Mutational analysis of a nanobody against a YlxR family protein

The target was a YlxR family protein from Micrococcales, or possibly one domain of it. Its site comprised a short strand, the helix and loop flanking it, and neighbouring residues from earlier in the chain.

Target sequence: MRTCVGCRRRDSQSNLLRVVRTSSGRLQADVRHCMPGRGAWLHPDRACLASALRRGGFSRSFRGEADASGLEDQIMFDAPAVSVGNNAREQPESRSDT

Starting nanobody: QVQLQESGGGLVQAGGSLRLSCAASGNISSVNAMGWYRQAPGKERELVASISSGGSTNYADSVKGRFTISRDNAKNTVYLQMNSLKPEDTAVYYCAALHVIPPGRGGPSVLVLDYWGQGTQVTVSS

Co-folded model of the target and the binder:
Amino acid sequence: MRTCVGCRRRDSQSNLLRVVRTSSGRLQADVRHCMPGRGAWLHPDRACLASALRRGGFSRSFRGEADASGLEDQIMFDAPAVSVGNNAREQPESRSDT
Amino acid sequence: QVQLQESGGGLVQAGGSLRLSCAASGNISSVNAMGWYRQAPGKERELVASISSGGSTNYADSVKGRFTISRDNAKNTVYLQMNSLKPEDTAVYYCAALHVIPPGRGGPSVLVLDYWGQGTQVTVSS
Repeated sequence: MRTCVGCRRRDSQSNLLRVVRTSSGRLQADVRHCMPGRGAWLHPDRACLASALRRGGFSRSFRGEADASGLEDQIMFDAPAVSVGNNAREQPESRSDT
Repeated sequence: QVQLQESGGGLVQAGGSLRLSCAASGNISSVNAMGWYRQAPGKERELVASISSGGSTNYADSVKGRFTISRDNAKNTVYLQMNSLKPEDTAVYYCAALHVIPPGRGGPSVLVLDYWGQGTQVTVSS
């Protein structure tokens, strides 16, 4: 369980986006949860990102400068629904008997 | 960490076709979608097409029926076939490795740009 820096509610790490600060002070999303260092955690929605930016949630979490411009460019909301890795369609297309 | 190599851009007459390619290499295990953006001067960046690891495709309304995204999983390469090109398709086209976050409460998906390339210019003359 981690606390979202936007809404400050606890949630499973699987529902949260990990955000890290690089040595230059720029924030970036760590979608693989594998980058070293301190992480901030954020619900991947507009409201939580906007709240985190407005309230200085990243600067507080990283105890210093946190440049969110790259993070904002990295995240696209309102994308069409897409199937990832589980074939939400009726059948896999991995084989054909013809 | 992830390298994207784009090719296939250029100058073409209106009504013509181009095929863009983008090969991904490096640490791609968490890349669950790939796609193409474009940006024309003075315009906002537009997602043109995406294809997930599960094979789902999505297109911007402005390109539906003209553009086709496909992939070769063995080569970790995506292609954008662009047919019936119009002058308004003129832009720099960027390949992107994307991470798709499914909607949590019936909202839309969120895409996170993991990596993107240097871009390739597509110019369509009238």

All structures and binding outcomes described here were computed predictions, with no experimental measurements behind them. Residues are numbered sequentially along each chain, not by an antibody scheme.

In the starting model, CDR3 residues S109, L111 and L113 made backbone hydrogen bonds with target A79, M76 and Q74, respectively. Between them, V110 lay against target F77, and V112 against target V31 and Q74. Binder S30, D114 and Y115 engaged target R32. Each variant was made from and compared with the best design so far, termed the parent.

1. With S30G, the predicted affinity stayed about where it was. Removing this CDR1 hydroxyl cost a hydrogen bond to target R32, and the pose shifted. That bond appeared dispensable, and the starting design remained the parent.

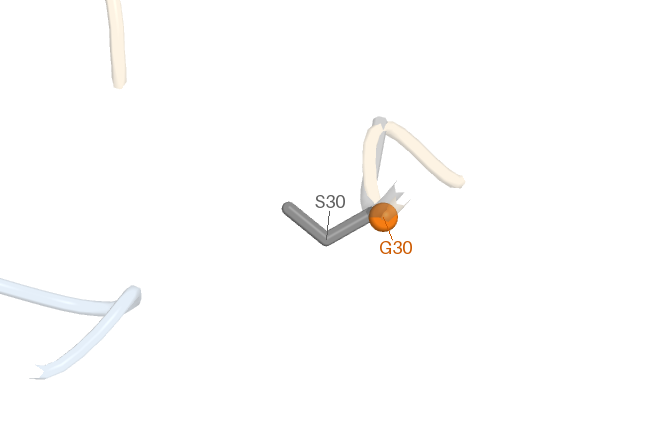
S30G, with the old binder overlaid on the new pose and no target residue near enough to draw; close-ups show old side chains in gray, new ones in orange and target residues in blue. Dashes in these pictures mark polar contacts in a single prediction; the discussion ignores those that don't recur across predictions.

2. G54A+D114N was a predicted loss for binding and was discarded. In the parent, CDR2 G54 grazed target G85 and N87, while CDR3 D114 formed a salt bridge with target R32. The variant could not be placed reliably. Neutralising the aspartate was a plausible cause, although the alanine may have contributed.

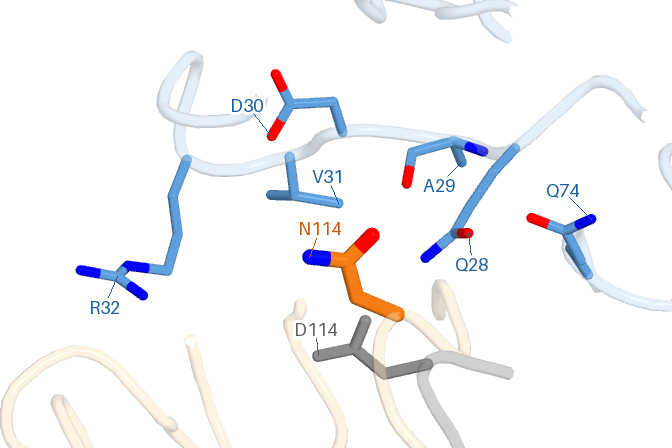
D114N beside target D30, V31, R32 and Q74.

3. The L111Y+V112H variant was predicted to lose a great deal of affinity and was rejected. Parent L111 had bonded to the backbone of target M76 and touched A79, while V112 rested on target V31 and Q74. No dependable pose emerged. Either of the larger, more polar rings might have kept CDR3 from lying along the target strand.

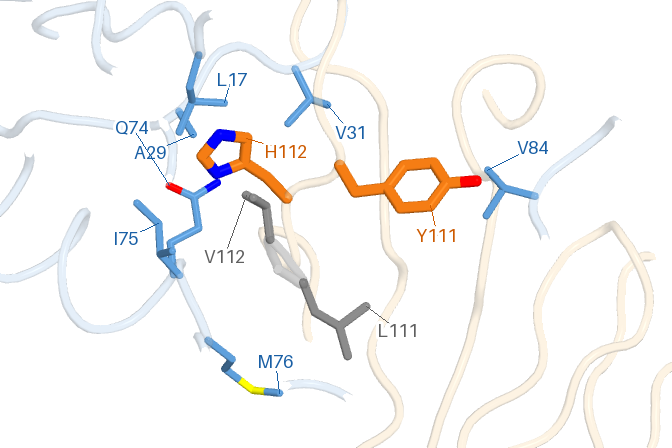
L111Y+V112H overlaid on the parent's pose, near target L17, V31, Q74 and M76.

4. V31D in the binder raised the predicted affinity relative to the parent. This CDR1 valine had made no stable contact, whereas the aspartate formed a salt bridge with target R32, so charge pairing probably explained the gain. Framework R45 also gained a hydrogen bond to the backbone of target I75, and target Q74 exchanged its contact with binder V112 for one with W116. This variant became the parent.

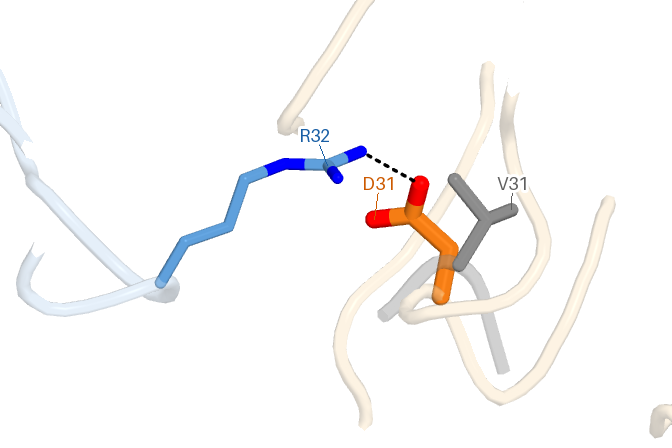
Binder mutation V31D beside target R32.

5. With Y59F+D114W, the modelled affinity fell, and the parent was kept. CDR2 position 59 lost only a marginal contact with target P80. Binder W114 lay against target V31 and R32 but could not replace the aspartate's salt bridge to R32. Together with variant 2, this suggested a preference for negative charge at 114, though neither variant isolated it.

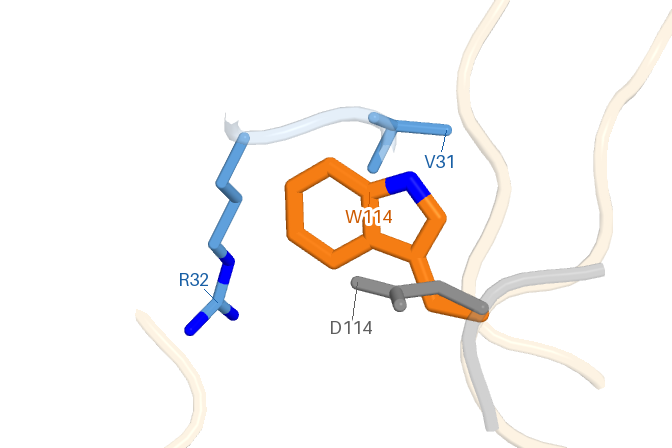
D114W beside target V31 and R32.

6. S56E+S109L was roughly binding-neutral in the prediction and was not retained. CDR2 position 56 lost a glancing contact with target S83. Binder L109 kept the backbone bond to target A79 and replaced the serine's hydrogen bond to target V82 with nonpolar packing. Target R32 lost its salt bridge with binder D31 but gained a hydrogen bond with N32. These exchanges may have cancelled out.

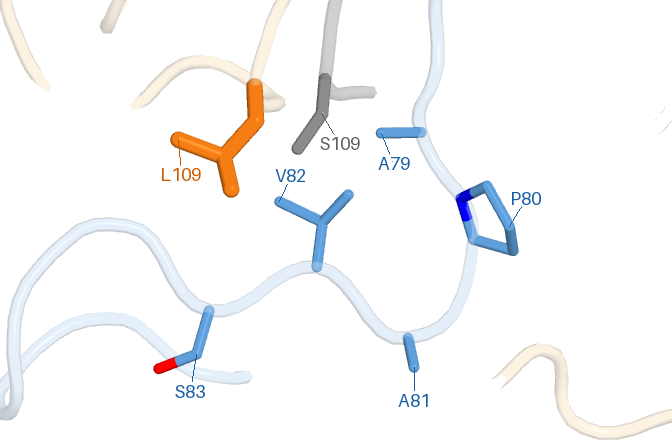
S109L beside the target segment from A79 to S83.

7. The I28Y+L111N variant was expected to keep about the affinity of the parent, which it did not replace. CDR1 position 28 lost a faint contact with target R32. Binder N111 gave up the leucine's packing against target A79 but kept the backbone bond to M76. The pose shifted and the binder's D31 salt bridge was lost. The backbone at 111 therefore seemed to matter more than the leucine side chain.

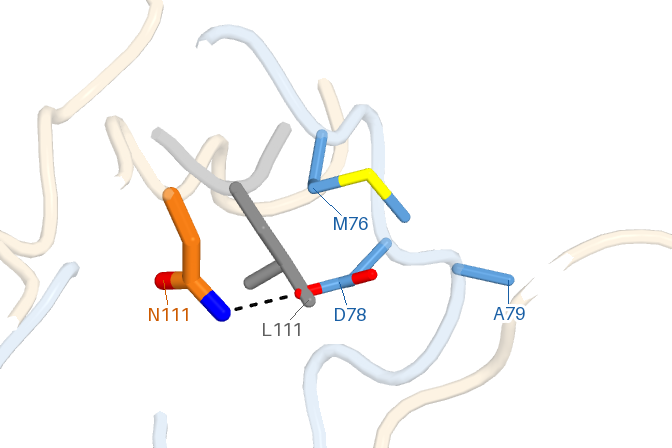
L111N beside target M76, D78 and A79.

8. D31P+V112T lowered the predicted affinity sharply and was discarded. The variant had no reliable pose. Proline removed the charge that paired with target R32, while threonine put a hydroxyl where valine had met the nonpolar target residues L17 and V31. Either mutation could have been responsible.

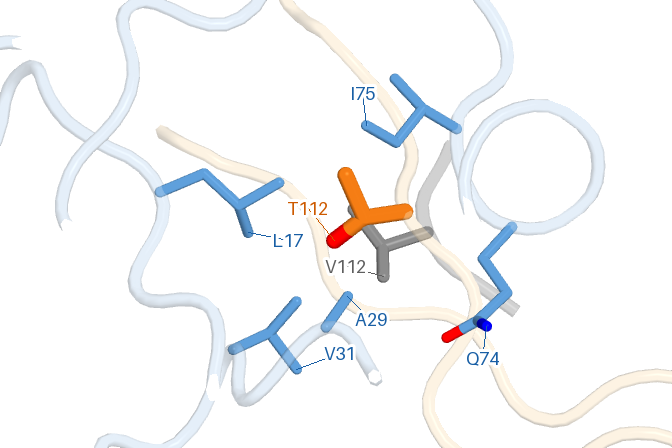
V112T among target L17, A29, V31, Q74 and I75.

9. With N32S+P108R, the computed affinity rose. Binder N32 in CDR1 had only brushed target V84, whereas S32 hydrogen-bonded to target R32. In CDR3, the proline's packing against target D78 gave way to a salt bridge, arginine being a natural partner for that acidic loop residue. The two contributions were not separated, and both mutations were carried forward.

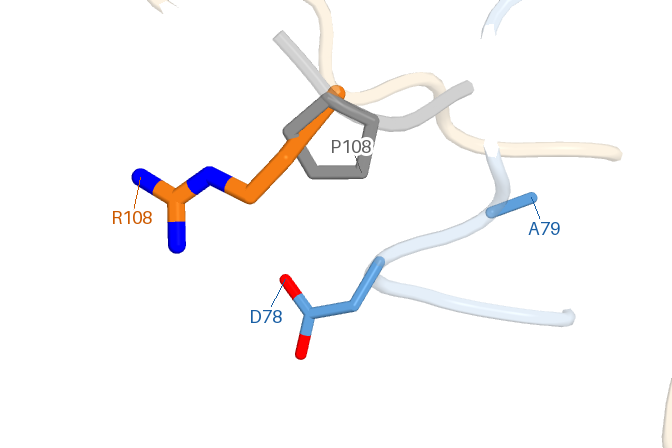
P108R beside target D78 and A79.

10. H99Y+L113I was a large predicted loss for binding and was rejected. Binder Y99 touched target V31, as the histidine had. I113 kept its hydrogen bonds and packing with target Q74 but no longer reached M76. The pose moved, and framework R45 lost its contacts with target D73, I75 and M76. Branching close to the backbone at 113 may have disturbed the fit, although the tyrosine could not be excluded.

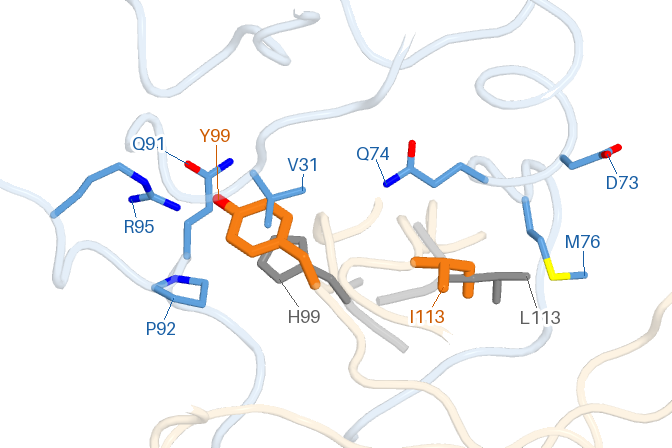
H99Y+L113I with target residues including V31, D73, Q74 and M76.

11. The A33Y+V112F variant was predicted to lose affinity and was set aside. CDR1 Y33 turned a marginal contact with target V82 into packing, and F112 touched target A29 instead of L17 while keeping V31 and Q74. However, binder S32, S52 and H99 lost contacts with target R32, V84 and V31, respectively. The added bulk may have displaced these residues.

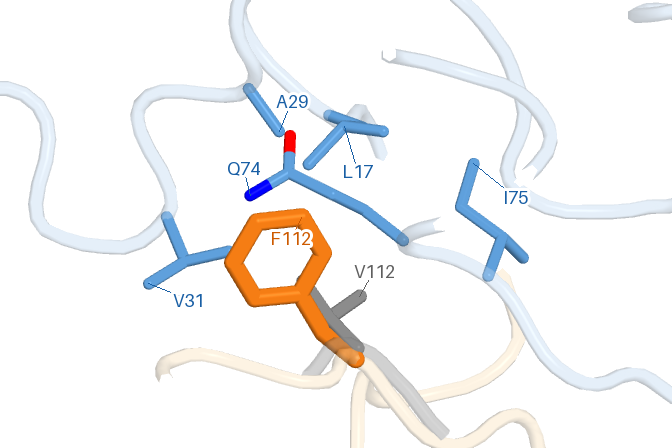
V112F among target L17, A29, V31, Q74 and I75.

12. V110R lowered the modelled affinity relative to the parent and was not kept. The arginine left target F77, lying against P44 and forming a salt bridge with D45. The pose shifted, and binder S109 lost its backbone bonds to target D78 and A79, as did S32 its hydrogen bond to target R32. The new charge pair apparently did not repay the lost aromatic contact and backbone pairing.

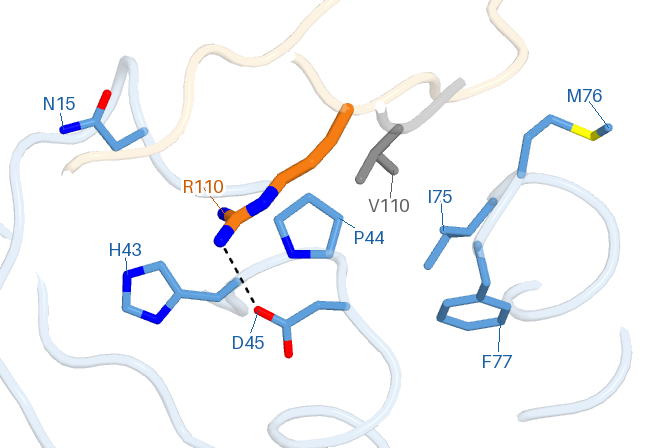
V110R with target residues including P44, D45 and F77.

13. With V110I+L111I, the predicted affinity rose. Binder I110 kept the contact with target F77 and also reached P44 and I75, consistent with a slightly larger aliphatic group suiting this nonpolar patch. I111 retained the backbone bond to target M76 and packed against M76 and D78 instead of A79 and V82. In the shifted pose, framework E44 gained a salt bridge with target R46. Both mutations entered the parent, their separate effects unknown.

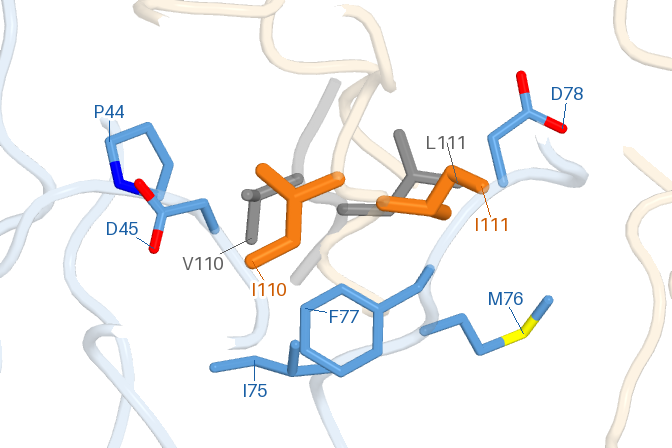
V110I+L111I near target P44 and I75 to D78, with the old binder overlaid on the new pose.

14. V112Y was a large computed loss for binding and was discarded. Whereas valine touched only target V31, tyrosine also reached L17 and I75, but the pose shifted and binder I101 lost its contacts with target V31 and P44. This single mutation suggested that there was too little room for a ring, in keeping with the losses in variants containing H112 and F112.

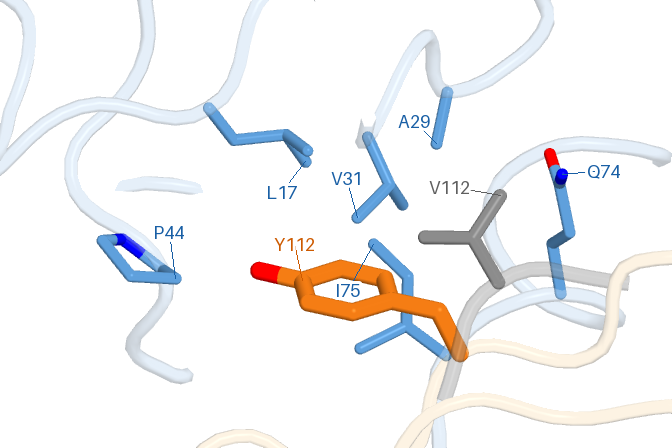
V112Y with target residues including L17, V31, P44 and I75.

15. The S109R+I111F variant was predicted to gain affinity. Binder R109 kept the backbone bond to target D78 and added packing and a salt bridge with it. F111 preserved the isoleucine's contacts with target M76 and D78, while I110 lost its contact with target I75. The charge pair offered the most visible explanation, but the broader aromatic surface may also have helped. This variant became the parent.

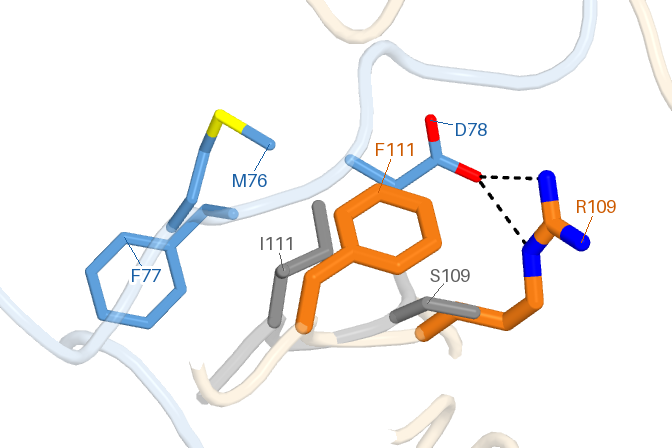
S109R+I111F beside target M76, F77 and D78.

16. L113F lowered the predicted affinity greatly relative to the parent and was rejected. The leucine had lain against target Q74 while its backbone hydrogen-bonded to the same residue. No trustworthy pose was obtained, so the cause remained uncertain, but a rigid ring may have obstructed this close backbone approach.

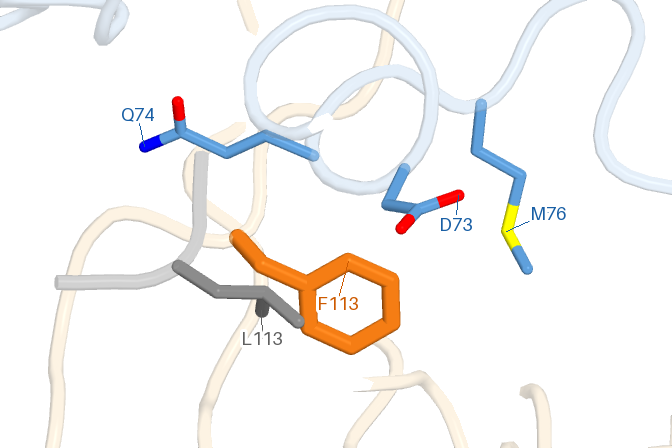
L113F beside target D73, Q74 and M76.

The best design was variant 15, which carried V31D+N32S+P108R+S109R+V110I+L111F and was predicted to bind far better than the starting nanobody.

Final sequence: QVQLQESGGGLVQAGGSLRLSCAASGNISSDSAMGWYRQAPGKERELVASISSGGSTNYADSVKGRFTISRDNAKNTVYLQMNSLKPEDTAVYYCAALHVIPPGRGGRRIFVLDYWGQGTQVTVSS

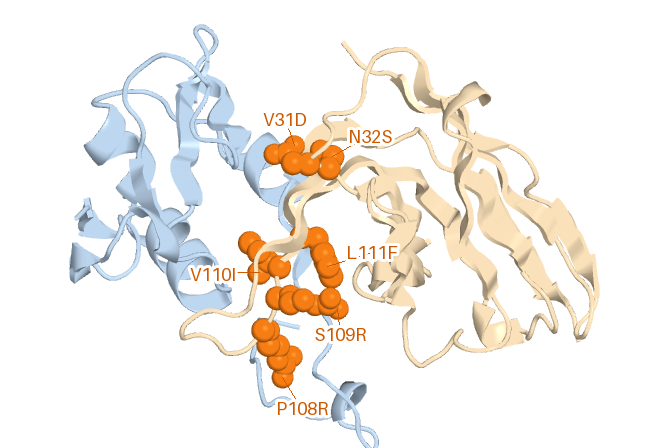
The final complex, with the target in pale blue, the binder in pale orange and side chains that differ from the start as orange spheres.

The final interface was modelled with confidence. Overall, the predictions favoured a CDR3 running along the target strand, with binder positions 109, 111 and 113 making backbone bonds to target D78, M76 and Q74. Framework Y37, R45 and L47 supported this arrangement around target M76, and binder E44 paired with target R46. The preferred side chains were aliphatic at three CDR3 positions: isoleucine at 110 against target P44 and F77, valine at 112 against target V31, and leucine at 113 against target Q74. Position 111 was more permissive, accommodating asparagine, isoleucine or phenylalanine with its backbone bond intact.

Around this core, the predictions favoured complementary charge: aspartate at binder 31 and small hydrogen-bonding neighbours facing target R32, and arginine at 108 and 109 near target D78, although only R109 formed that salt bridge in the final model. They disfavoured rings at 112 or 113 and arginine at 110. Less certainly, because the mutations came in pairs, they also argued against threonine at 112, isoleucine at 113 and removal of the acid at 114. Additional side-chain contacts did not appear to help when they displaced the surrounding interface.